# Nanobody side chains against a bacterial rhodanese domain-containing protein

The target, a bacterial rhodanese domain-containing protein: MKKVIELTPEQANEKIQQNNQVLFLDVRSCVEYKFVGHAVGSILVPWMDDPEWEVNPRFCHTVSALLVDRFDPLDAEIILICRSGSRSLDAGNALLKKGFKNISHITTGFEGHLDALKQRGNLDGWCYDDLPWEQC

The starting nanobody (both chains are numbered sequentially): EVQLVESGGGLVQPGGSLRLSCAASGYKYIPSNKGWYRQAPGKGREFVAAIMGRRLTNYADSVKGRFTISRDNSKNTVYLQMNSLRAEDTAVYYCAALDDDTPEKVYWGQGTQVTVSS

Backbone model:
Amino acid sequence: MKKVIELTPEQANEKIQQNNQVLFLDVRSCVEYKFVGHAVGSILVPWMDDPEWEVNPRFCHTVSALLVDRFDPLDAEIILICRSGSRSLDAGNALLKKGFKNISHITTGFEGHLDALKQRGNLDGWCYDDLPWEQC
Amino acid sequence: EVQLVESGGGLVQPGGSLRLSCAASGYKYIPSNKGWYRQAPGKGREFVAAIMGRRLTNYADSVKGRFTISRDNSKNTVYLQMNSLRAEDTAVYYCAALDDDTPEKVYWGQGTQVTVSS
Repeated sequence: MKKVIELTPEQANEKIQQNNQVLFLDVRSCVEYKFVGHAVGSILVPWMDDPEWEVNPRFCHTVSALLVDRFDPLDAEIILICRSGSRSLDAGNALLKKGFKNISHITTGFEGHLDALKQRGNLDGWCYDDLPWEQC
Repeated sequence: EVQLVESGGGLVQPGGSLRLSCAASGYKYIPSNKGWYRQAPGKGREFVAAIMGRRLTNYADSVKGRFTISRDNSKNTVYLQMNSLRAEDTAVYYCAALDDDTPEKVYWGQGTQVTVSS
């Protein structure tokens, strides 16, 4: 049984830098991607978004469409990121159920986990690890 | 009710400095993500600077090295220190914050005018 592979932000960035064929997907909402910012090189494919805030029924279809020109799209290395790891795990499991074979997610996400004061960006995450990110 | 109130705008000569403040109220917790946007007459609203958590900052290329965003969580206030001001910095400056519980909702202040002119 295949599982979503767990990566730190630095491990994921290393894989992305070493292989330009990695599909790096941000599965957060459009507002999060644009306003909060996103990892450089990530493509937005929301797992959930406004206004429904429900799992996107076309999520796996959209991912497949990004790979239409590949010889073996189910073997593509896909790395997922969300806010702090929950949505990316769920999205990764959905892709595994559809037959994708090489799915990883960044366990601490883009913003990271809440600290004792209910703030993100102070404990872990892509931004906390000083990896490249930008705003739209 | 969440409210963001900007202050510190005004008229300044080219090369001058201003410090904008944005005081926030009505939040249950201090938002992780706050930022500044600006809008010149006849143009769209554009990103200026953002802060995530205590110290993670990002800037538009046009303001890097001249503007510094900071925050004081004890006052629930975010600041924009603007140095080496230029005519093209003339705009209404808006404070914005993302609600951590509803990540699709951005709260905006009413704006403060910054005018850079001789």

All structures and binding outcomes here were computed, not measured.

## The CDR2 and CDR3 loops

The first design made three changes to the starting nanobody, the initial template: R54→G, N58→A and P103→R. R54 had formed a salt bridge with target D115, N58 had touched target W133 and Q135, and P103 had rested on target E32 and W53. The predicted loss was large. No reliable pose emerged, and the stripped CDR2 contacts were a plausible cause.

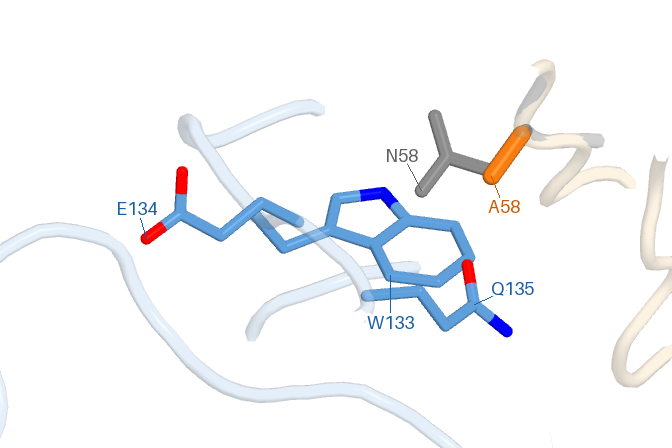
N58→A, laid onto the earlier pose, near target W133, E134 and Q135, with the old side chain gray, the new orange and the target blue. Each close-up shows one of several predicted models, with close polar atoms joined by dashes; only those that persist from model to model count as bonds in the text.

The next design paired P103→R with V106→L, at a CDR3 valine that lay against target F35. The modelled interface improved, and this became the template. R103 only grazed target W53, but L106 reached both V31 and F35 on the target. The longer leucine probably covered this hydrophobic helix surface better, although neither change was tested alone.

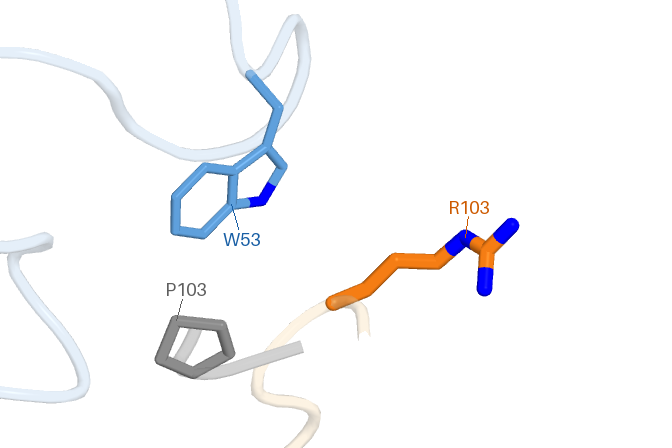
P103→R beside target W53, with the old binder laid onto the new pose.

G53→A and L56→V both altered CDR2. G53 had made a backbone-to-backbone hydrogen bond with target R120, while L56 had nestled against target G121, C127 and Y128. The pair was predicted to destabilize the complex severely. No dependable pose remained, perhaps because even a methyl group crowded the close backbone approach at position 53.

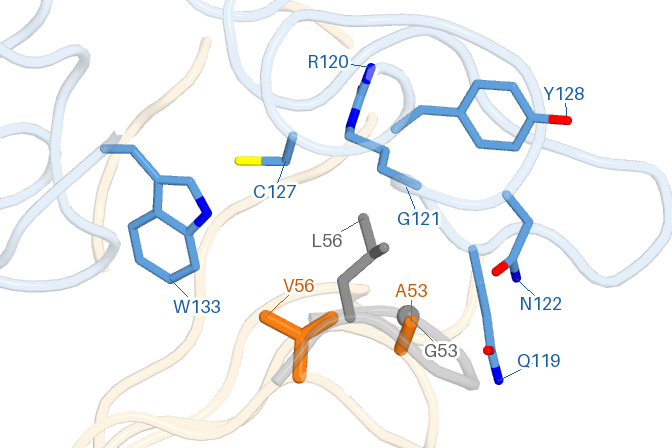
G53→A and L56→V near target R120, G121, C127 and Y128.

R54→M replaced the partner of target D115, while E104→S shortened a glutamate that bridged to target R83 and R87 but lay near the like-charged E32. Predicted binding was essentially unchanged, and the template stayed. M54 kept a backbone hydrogen bond to target N122, and S104 hydrogen-bonded to target R83. The salt bridges thus seemed dispensable, unless relief of the repulsion offset their loss.

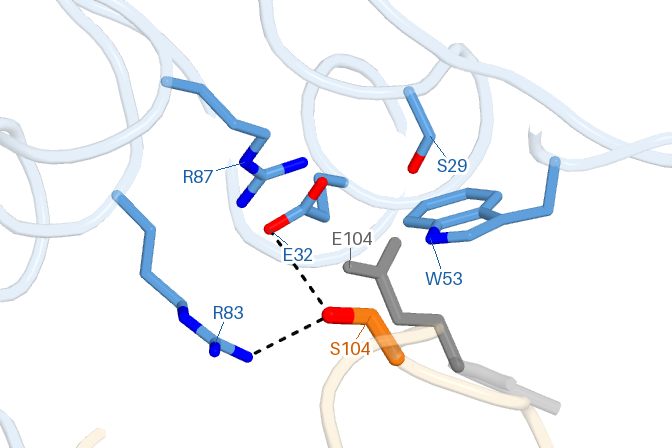
E104→S among target E32, W53, R83 and R87.

G53→K came with D100→F, replacing the glycine bonded to target R120 and an aspartate that now only brushed target R83. The design underperformed badly in silico. Its pose could not be trusted, again suggesting little room at position 53.

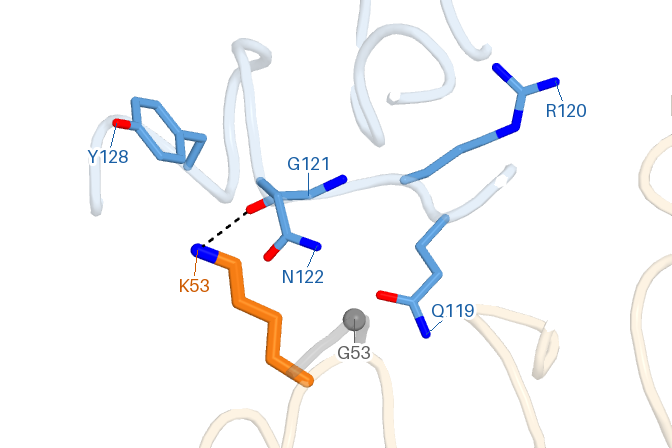
G53→K near target Q119, R120 and N122.

## Polar contacts across the binding face

N33→I and N58→L made two asparagines hydrophobic. N33, in CDR1, had touched target V36 and hydrogen-bonded to target E111; N58 had hydrogen-bonded to target Q135. The modelled interface deteriorated sharply. L58 still lay along target W133 to Q135, but I33 found no steady partner, and binder Y29 and S32 lost their contacts. Removing the bond to E111 may have unseated CDR1.

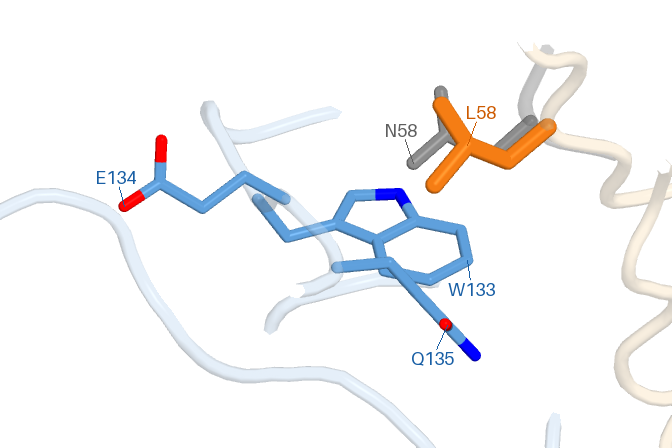
N58→L beside target W133, E134 and Q135.

N33→Q lengthened the amide facing target E111, and A97→F enlarged a CDR3 residue that skimmed target F35. A predicted loss followed. Q33 kept V36 but missed E111, and F97 made no lasting contact. The hydrogen bond apparently depended on reach as well as chemistry.

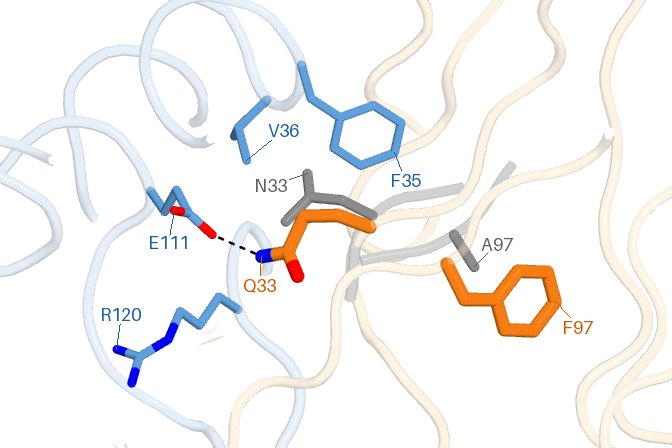
N33→Q and A97→F near target F35, V36 and E111.

L56→V returned, shortening the leucine on target G121, C127 and Y128, this time with D100→N at the faint contact with target R83. The design matched the template in silico and was not adopted. V56 settled against target C127 and W133, and N100 stayed peripheral. This tolerance of valine pointed to G53→A as the likelier cause of the earlier loss.

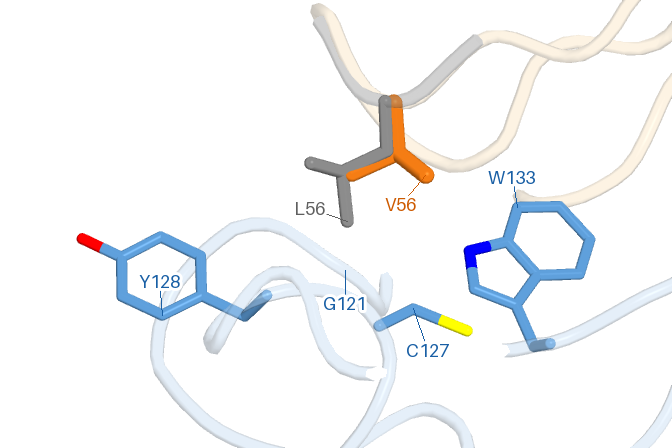
L56→V among target G121, C127, Y128 and W133.

I30→T and A50→Q replaced two marginal contacts, with target K118 and Q119 in the first case and target Q135 in the second. Together they were predicted to strengthen binding, and both entered the template. T30 remained marginal, whereas Q50 lay against target W133 and hydrogen-bonded to Q135 and the V36 backbone. Glutamine probably spanned a gap that alanine could not, outweighing the loss of binder N58's bond to Q135.

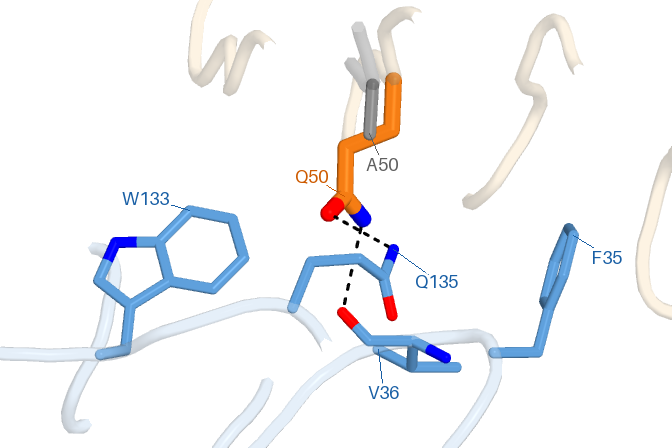
A50→Q among target F35, V36, W133 and Q135.

## CDR1 and CDR2 along the target loop

Y29→F removed the hydroxyl from a tyrosine resting on target K118, and R54→G removed the side chain paired with target D115. The design underperformed in silico. F29 lost steady contact, and G54 hardly reached target N122. Glycine may have loosened CDR2, though either change could have been responsible.

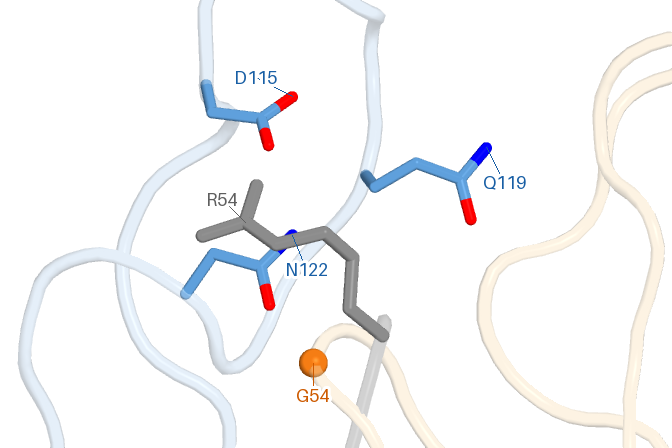
R54→G near target D115, Q119 and N122.

R54→W again replaced the arginine at target D115, now alongside A97→L at the edge of target F35. The predicted loss was steep. W54 lost the salt bridge but spread over target L117, Q119 and N122, while L97 remained marginal. Since methionine had been tolerated without that bridge, these contacts did not readily explain the result.

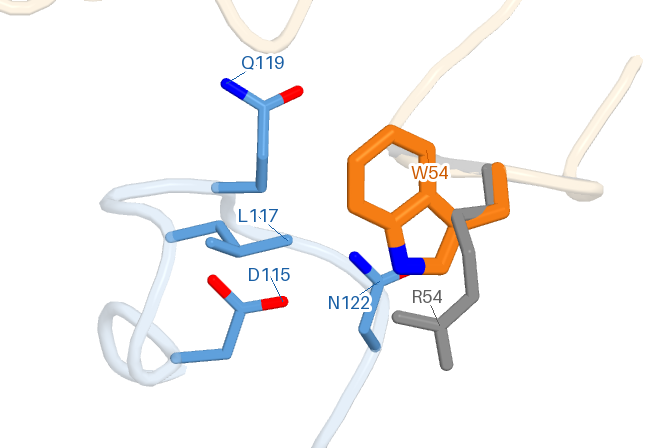
R54→W among target D115, L117, Q119 and N122.

S32→D altered a serine hydrogen-bonded to the backbone of target R120, and M52→L a methionine lodged among target E111, G121, C127 and W133. The changes were predicted to weaken binding greatly. D32 scarcely met R120, and L52 kept only G121 and C127. Branched leucine may have fitted less well than flexible methionine, and aspartate lacked serine's hydroxyl donor.

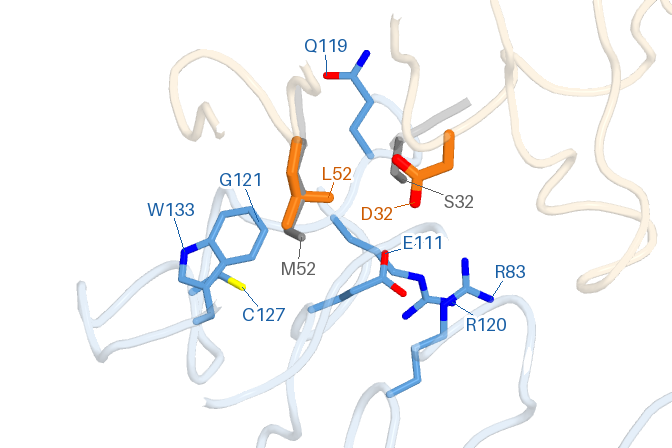
M52→L and S32→D near target E111, R120, G121, C127 and W133.

T30→I, N33→D and R54→S changed a light contact with target K118 and Q119, the hydrogen bond to target E111 and the salt bridge to target D115. The modelled interface deteriorated markedly. I30 bonded to target Q119 through its backbone, and S54 bonded to target N122. D33 gained a salt bridge with target R83 but put negative charge beside E111, a likely penalty.

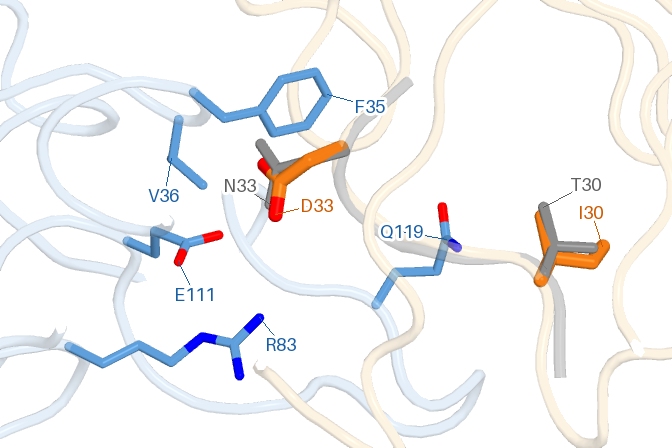
N33→D and T30→I near target V36, R83, E111 and Q119.

Y29→N and N33→F took a ring away from target K118 and placed one at the contact with target V36 and E111. This was predicted to destabilize the complex. N29 still touched K118 and F33 touched V36, but the E111 hydrogen bond disappeared. That may have mattered more than the salt bridges binder D100 gained with target R83 and R120.

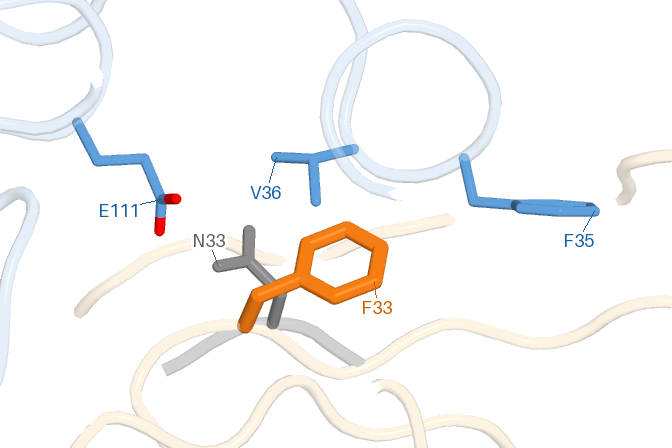
N33→F beside target F35, V36 and E111.

Y29→N was then combined with S32→D, at the residues lying on target K118 and R120. The result was a large predicted loss. Both contacts survived, including a hydrogen bond to the R120 backbone, so they offered little explanation. Binder Q50, however, lost target W133 and Q135, suggesting a shift that spread into CDR2.

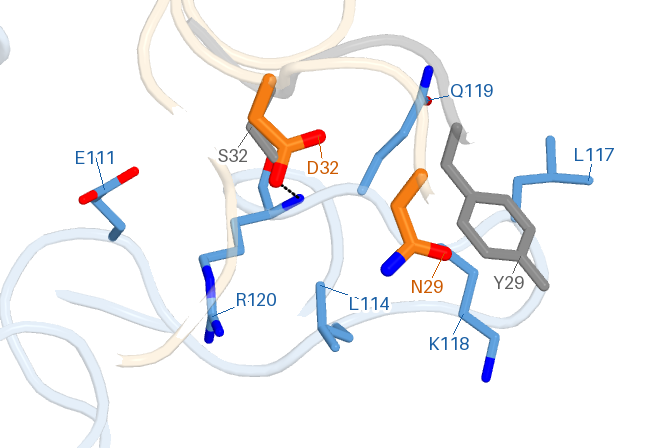
S32→D and Y29→N near target K118, Q119 and R120.

## Glycines and loop packing

G35→F and G53→R gave side chains to two binder glycines, the first just within reach of target F35 and the second bonded to target R120. The design fell far below the template in silico. As with every replacement of G53, no credible pose was found, consistent with crowding, though the new phenylalanine may also have contributed.

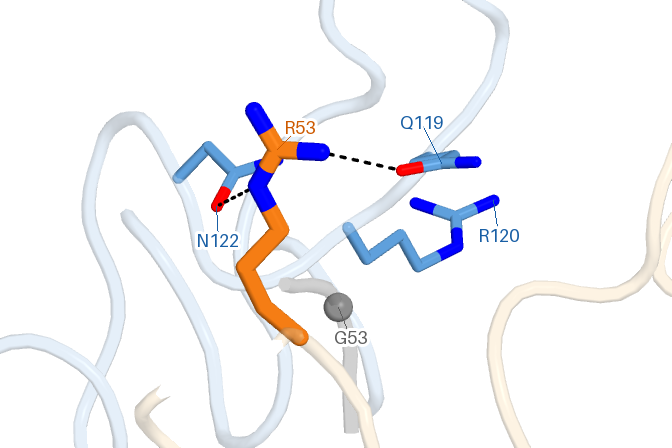
G53→R near target Q119, R120 and N122.

T30→S, L56→I and D101→N changed a residue skimming target K118 and Q119, a leucine now touching target G121 and C127, and an aspartate with no steady partner. The design brought a predicted gain and became the template. S30 and N101 made no new contacts, while I56 added target Y128 and W133. Isoleucine's branching probably suited this aromatic patch, though its effect was not isolated.

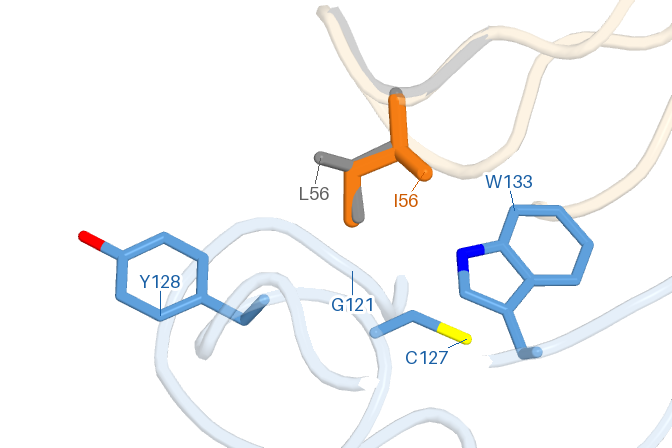
L56→I among target G121, C127, Y128 and W133.

## The interface as a whole

That last template was the best design overall, carrying I30→S, A50→Q, L56→I, D101→N, P103→R and V106→L. It far outperformed the starting nanobody in silico, with a confidently modelled interface.

Its sequence: EVQLVESGGGLVQPGGSLRLSCAASGYKYSPSNKGWYRQAPGKGREFVAQIMGRRITNYADSVKGRFTISRDNSKNTVYLQMNSLRAEDTAVYYCAALDDNTREKLYWGQGTQVTVSS

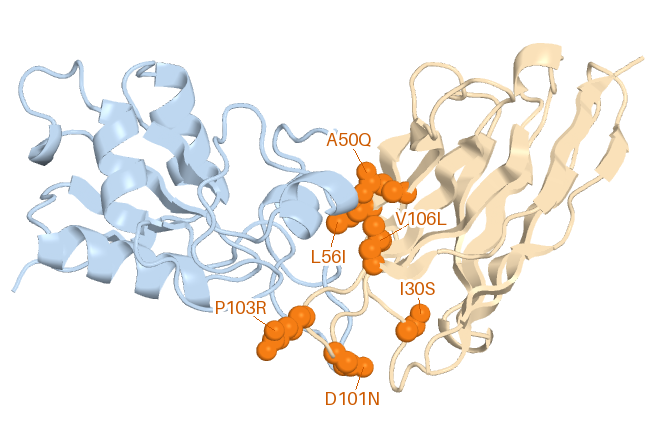
The final complex, with the target pale blue, the binder pale orange and side chains that differ from the start as orange spheres.

The predictions favor hydrophobic cover for target V31 and F35, supplied by binder Y37, A96, L98 and L106. Around target G121, C127, Y128 and W133, they favor methionine at binder position 52 and isoleucine at 56. Glutamine at 50 suits the span between target V36 and Q135, with N58 resting on W133 nearby.

Along the target loop from D115 to N122, the models prefer binder Y29, S32, G53 and a long, flexible residue at 54, where arginine pairs with D115 but methionine was tolerated. At 33 they prefer asparagine, whose short amide can donate a hydrogen bond to target E111.

The predictions argue against any side chain at binder 53, acids at 32 or 33, bulk at 97, and very small or aromatic residues at 54. Because changes always came in groups, these preferences are inferences, best supported at positions 33 and 53, where varied replacements all accompanied predicted losses.